# Designing a minibinder for a Pedobacter MerR family regulator

The target is a MerR family transcriptional regulator from Pedobacter.

Target sequence: MENENLVLIAKFCLHYGVEPSFISALHDFGLISRLEIYQEHYLSVDDIRDVERMARLHYDLGINLEGIDAIATLLKQIDVLQQELMVAKNGLISFAPPAAGDDHNQINP

Starting binder: PPGQEVIVRLSAYNTTARPTITAEDSDISVYDDRTDRPVEPLERTRRGGITTVILRVRNMTARIIIRSKTPEEPEFSVRLERQ

Modelled complex:
Amino acid sequence: MENENLVLIAKFCLHYGVEPSFISALHDFGLISRLEIYQEHYLSVDDIRDVERMARLHYDLGINLEGIDAIATLLKQIDVLQQELMVAKNGLISFAPPAAGDDHNQINP
Amino acid sequence: PPGQEVIVRLSAYNTTARPTITAEDSDISVYDDRTDRPVEPLERTRRGGITTVILRVRNMTARIIIRSKTPEEPEFSVRLERQ
Repeated sequence: MENENLVLIAKFCLHYGVEPSFISALHDFGLISRLEIYQEHYLSVDDIRDVERMARLHYDLGINLEGIDAIATLLKQIDVLQQELMVAKNGLISFAPPAAGDDHNQINP
Repeated sequence: PPGQEVIVRLSAYNTTARPTITAEDSDISVYDDRTDRPVEPLERTRRGGITTVILRVRNMTARIIIRSKTPEEPEFSVRLERQ
């Protein structure tokens, strides 16, 4: 059996000083993906940054699981809006009528 | 006998996971762990005794059963990608 991009949750908890019960609570609430093989539990390496952020929100700021979920959702929404804004700004630049008729040579003193 | 089957469980809620399971000389079956109903893979291929299954797991726990066709325990690998 090969665990290509997986990390044992037990090892993650030891390394980052996180209680295993917190990781279990994240999983039970539905905030993380968890893989079980031979009764061992794993996270994807790709999820480590997100789990670390959730731990900081909980341990450092005292935010509960509902709050952590709301923050994760809002951060995703902000990312989507920032991408949409970037597209719209690029489209606006391309769509904007030639300001040459109102260019700065006519408007500026 | 029990040593001819391995059970892998993957839980993904509020996110989507895309596991790839590859097994030699084995059958791979996937069920929803809560309802016990079969789950259809995104892709299933069989080439030269190697079976590869790609799943999309969202808002569920997938129970993946890898059953060896030989007397030995299954030889398999799991790759878990984030969607």

Every structure and binding effect described here comes from computation rather than measurement.

## The binder's first and seventh strands

Trial 1. Binder V78 packs against target L35 and pairs backbones with target E2, while binder R82 forms salt bridges with target D47 and D50. Is predicted binding preserved, improved, or reduced following V78F and R82L?

Result: Reduced. F78 lies against target M1 and N3 instead of L35, and L82 meets target S44 and D46 but cannot form salt bridges. Either change could be responsible.

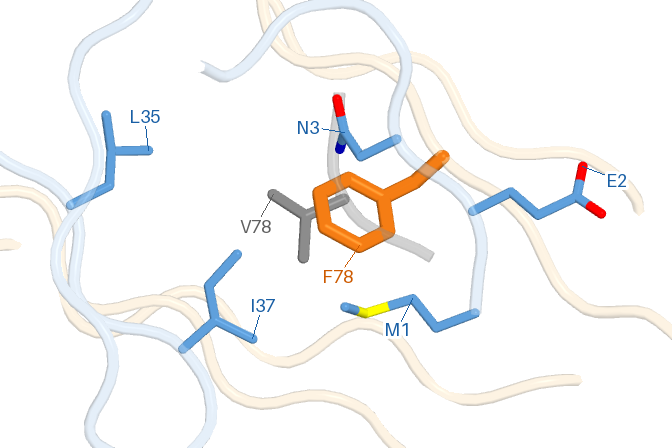
V78F near target M1, E2, N3, L35 and I37, with the old side chain gray, the new one orange and target residues blue. Dashes in these pictures mark polar contacts in a single prediction; the text follows the consensus of the predictions, so the two can differ.

Trial 2. Binder S11 touches target H27 and pairs with R34, and binder N14 grazes target F29 and G30. Binder V78 and L80 rest on target L35 and L6, respectively. Do S11I, N14S, V78H and L80Q improve or worsen predicted binding?

Result: They worsen it greatly, leaving no reliable model of the complex. Placing polar groups against two target leucines is a plausible cause.

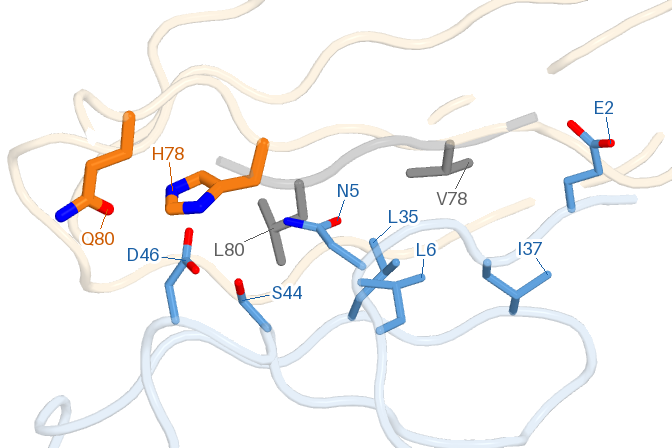
V78H and L80Q, laid onto the earlier pose, near target E2, N5, L6, L35, I37 and S44.

Trial 3. Binder S11 lies against target H27 and R34, whereas binder R58 has no lasting contact. Is the S11E, R58T variant predicted to hold onto the target as well as before?

Result: Yes, and even better, so it becomes the baseline. E11 keeps the backbone pairing and adds a salt bridge to target R34 and a backbone hydrogen bond to H27. These gains probably outweigh the nearby negative charge of target E36. T58 stays off the interface, making S11E the likelier contributor.

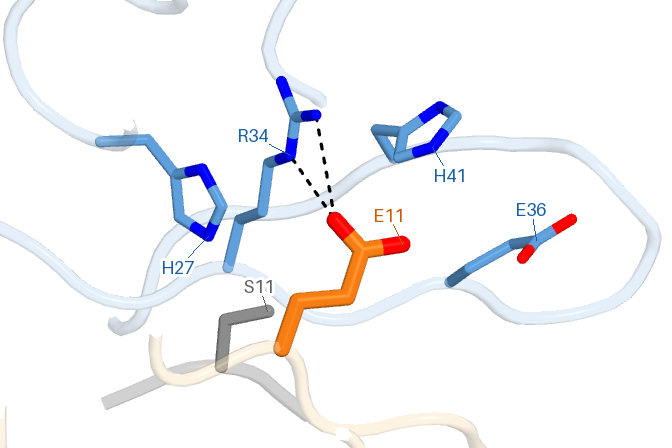
S11E near target H27, R34, E36 and H41.

## The target loop around G30

Trial 4. Binder T15 touches target G30 and hydrogen-bonds to its backbone, while binder P38, T52 and K69 make no steady contact. What happens to predicted binding following T15M, P38E, T52V and K69L?

Result: It improves, and all four mutations join the baseline. M15 gives up the hydrogen bond but spreads across target G30, I32 and S33. Its long, flexible, nonpolar side chain may cover this loop better, though the other three mutations, still without contacts, could help indirectly.

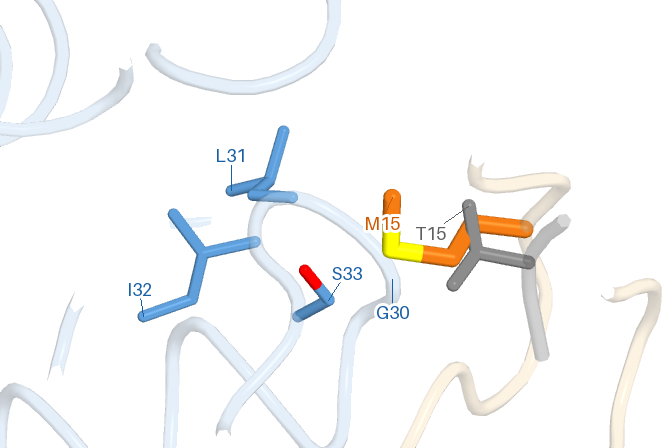
T15M near target G30, L31, I32 and S33.

## Target L35 and its surroundings

Trial 5. Binder V78 packs against target L35, and binder D36 is off the interface. Are D36G and V78A expected to improve or worsen binding?

Result: They worsen it. A78 pairs backbones with target E2 but no longer packs on L35, and binder R79 and L80 lose their bonds to target D46. Alanine may be too short to cover the leucine.

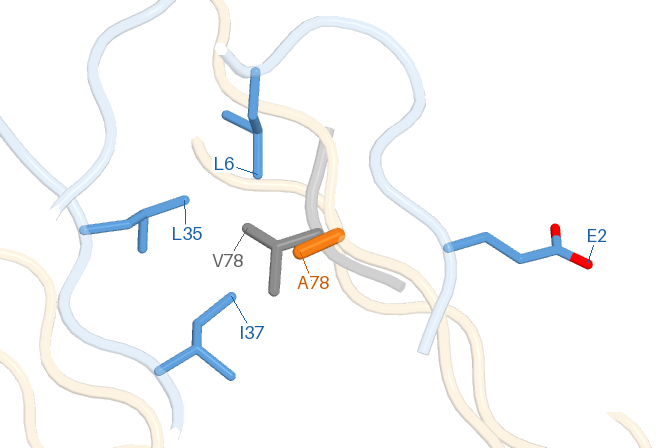
V78A near target E2, L6, L35 and I37, with the old binder laid onto the new pose.

Trial 6. Binder I65 has no regular target partner, and binder V78 rests on target L35. With I65V and V78A, does the modelled binder hold on as well as the baseline?

Result: No, it holds on less well. A78 bonds to the backbones of target E2 and E4, but the same L35 packing and D46 bonds disappear. The repetition points toward V78A.

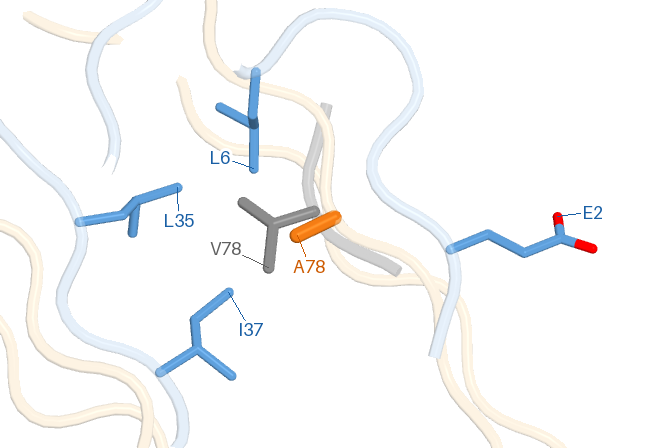
V78A beside target E2, L6, L35 and I37, with the old binder placed on the new pose.

Trial 7. Binder R9 pairs backbones with target E36, and binder V78 touches target L35. Binder A12 brushes target H27 and S33, and binder E75 brushes target M1. Is computed binding preserved, improved, or reduced following R9E, A12F, E75R and V78A?

Result: Sharply reduced, with no dependable docking arrangement. E9 would put a negative charge beside target E36, which may compound the loss of the valine.

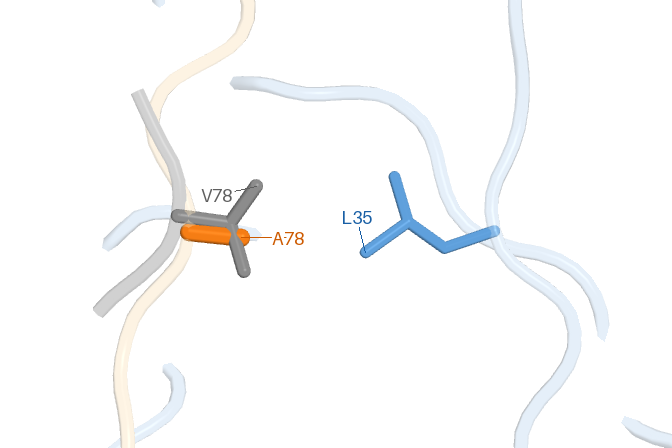
V78A near target L35.

Trial 8. Binder T22 makes no stable contact, while binder V78 covers target L35. Do T22E and V78A help or hurt predicted binding?

Result: They hurt it badly. A78 only skims target L35 and its neighbours, and binder L80 loses its backbone bond to target D46. E22 gains no contact, and the contacts do not explain the size of the drop.

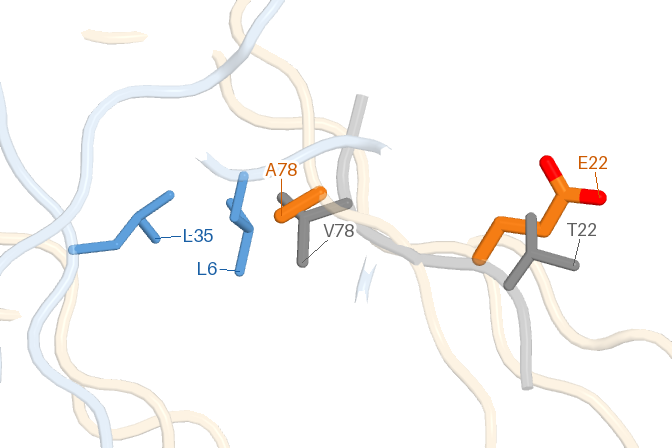
V78A and T22E, with target L6 and L35.

## Target H27, R34 and the flanking contacts

Trial 9. Binder L10 packs on target L35, and binder E11 forms a salt bridge with target R34. Binder N14 bonds to the backbone of target D28, and binder F76 covers target M1 and I37. Is the L10I, E11Q, N14R, F76E variant expected to hold on as well as before?

Result: No, far less well, and its placement becomes uncertain. Glutamine cannot keep the salt bridge, and E76 would put charge on a nonpolar patch. Both may matter.

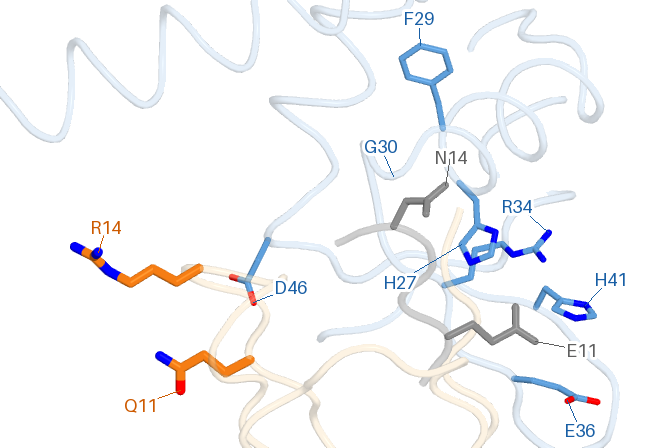
E11Q and N14R, laid onto the earlier pose, near target H27, F29, G30, R34 and E36.

Trial 10. Binder Y13 lies against target D28, and binder V78 against target L35. How does predicted binding respond to Y13Q and V78D?

Result: It falls steeply. Q13 makes only glancing contact around target D28, and D78 makes no steady contact. Aspartate is probably a poor neighbour for a leucine, and losing the tyrosine ring may add to the cost.

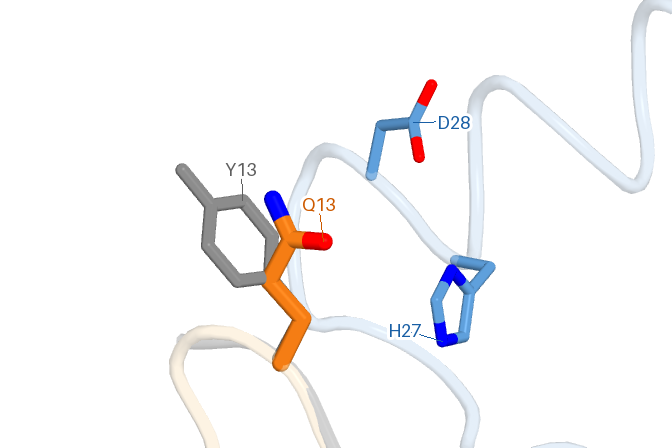
Y13Q near target H27 and D28.

Trial 11. Binder E11 engages target H27 and R34, while binder R82 packs against target D46 and bonds to its backbone. Do E11S and R82F improve or worsen modelled binding?

Result: They worsen it severely, and no trustworthy complex emerges. Serine would forfeit the salt bridge, while phenylalanine would bring a nonpolar ring to an acidic patch.

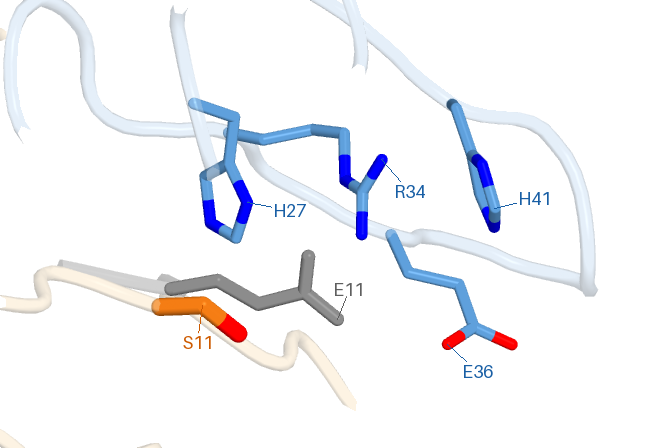
E11S near target H27, R34, E36 and H41.

Trial 12. Binder E11 pairs its charge with target R34, and binder Q83 just reaches target K76. Is the E11T, Q83W variant predicted to keep its hold?

Result: No, it holds on less well. T11 retains the H27 contact and the backbone pairing with R34 but lacks the salt bridge, and W83 finds no steady partner. This again suggests that the negative charge at binder position 11 helps.

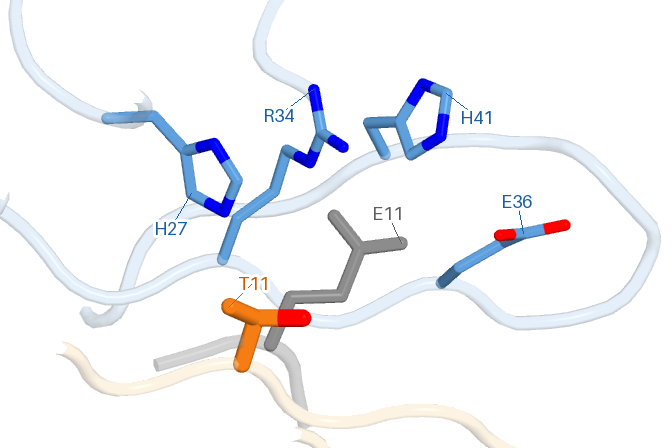
E11T near target H27, R34, E36 and H41.

## The target strand from R34 to I37 and the patch at D46

Trial 13. Binder P19, in the second strand, has no lasting contact, and binder V78 packs against target L35. Is predicted binding preserved, improved, or reduced following P19V and V78A?

Result: Improved, and this pair enters the baseline. V19 now packs on target L35, while A78 forms a backbone hydrogen bond with target N3. Binder R9 also gains a salt bridge to target E36. V19 seems to take over covering L35, which would explain why alanine is tolerated here and not in earlier trials. Neither mutation is tested alone.

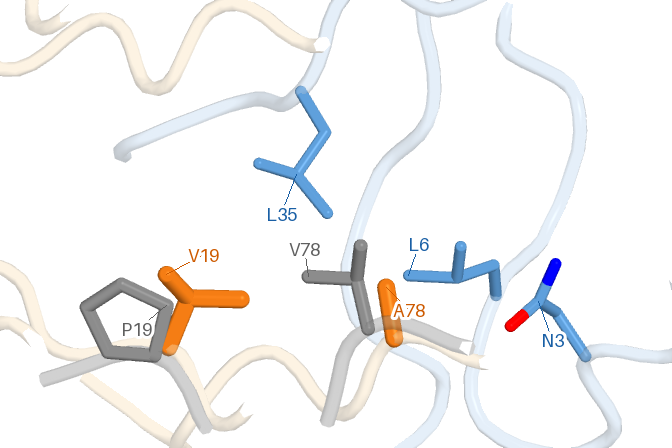
V78A and P19V near target N3, L6 and L35, with the old binder laid onto the new pose.

Trial 14. Binder I7 lightly touches target E36, I37 and Y38, and binder R82 rests on target D46. Do I7Y and R82L strengthen or weaken predicted binding?

Result: They weaken it greatly. Y7 remains peripheral, and L82 shifts to target D47. Removing a positive charge beside two aspartates may contribute, though the contacts change little for so large a loss.

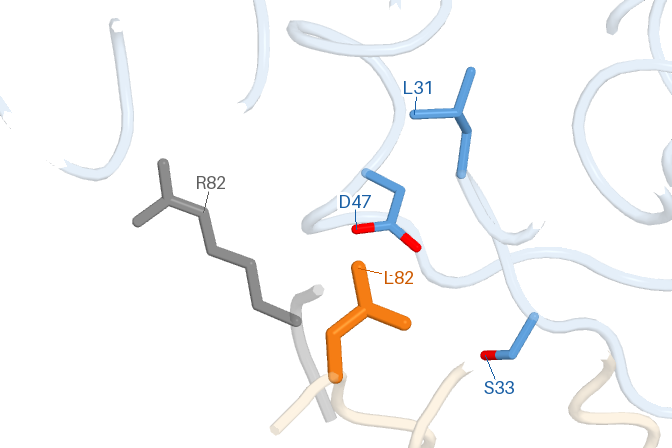
R82L near target L31, S33 and D47, with the old binder laid onto the new pose.

Trial 15. Binder V6, L10, M15 and R82 pack against target Y38, L35, the G30 loop and D46, respectively. With V6L, L10I, M15F and R82K, is the binder expected to hold on as well as before?

Result: No, far less well, with no convincing bound position. Each mutation keeps the residue's broad chemistry, so shape may matter, but the cause cannot be singled out.

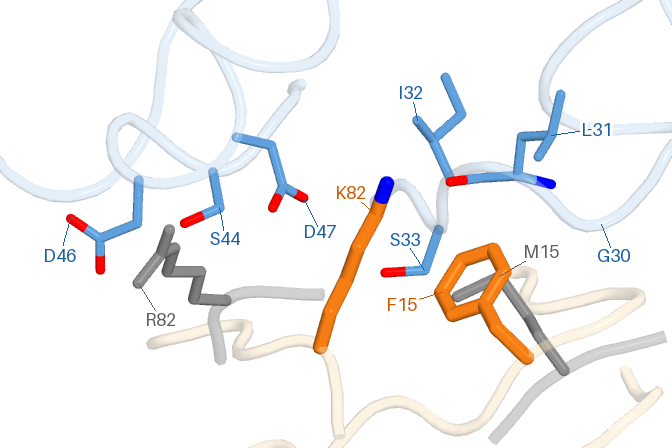
M15F and R82K, laid onto the earlier pose, near target G30, I32, S33, S44, D46 and D47.

Trial 16. Binder R9 forms a salt bridge with target E36, and binder E73 grazes target Y38. Binder F76 covers target M1 and I37, and binder R82 touches target D46. Is computed binding preserved, improved, or reduced following R9L, E73Q, F76M and R82F?

Result: Greatly reduced, and the complex cannot be modelled with confidence. Losing two arginines that face acidic target residues is a plausible reason.

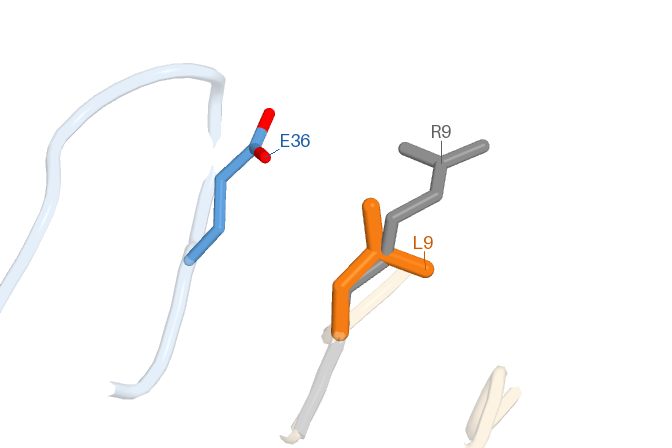
R9L near target E36.

## What this target wants

The best design comes from trial 13 and is predicted to bind far better than the start. It carries S11E, T15M, P19V, P38E, T52V, R58T, K69L and V78A.

Final binder: PPGQEVIVRLEAYNMTARVTITAEDSDISVYDDRTDREVEPLERTRRGGITVVILRVTNMTARIIIRSLTPEEPEFSARLERQ

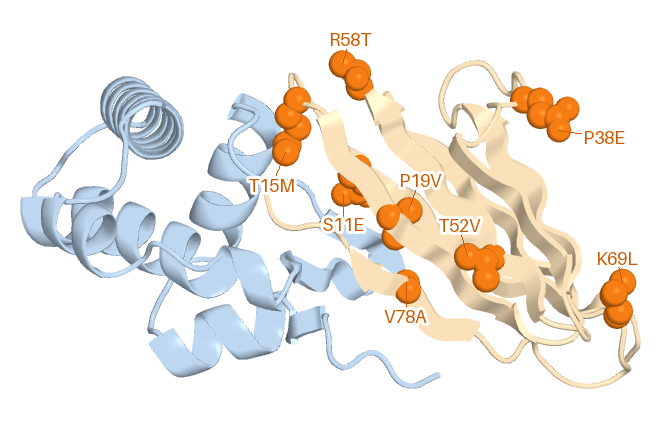
The final complex, with the target pale blue, the binder pale orange and side chains that differ from the start as orange spheres.

The predictions favor a binder strand that pairs backbones with target R34 and E36 and complements their charges with binder E11 and R9. They also favor nonpolar cover: binder L10, V19 and L80 on target L35, V8 and F76 on target I37, V6 on target Y38, and M15 across the G30 loop. At the edges, the best design sets binder Y13 against target D28, and R79 and R82 against target D46.

The predictions discourage polar residues at binder positions 76, 78 and 80, replacing R9, E11 or R82, and shrinking V78 without another side chain to cover target L35. Because every trial combines mutations, these preferences remain inferences.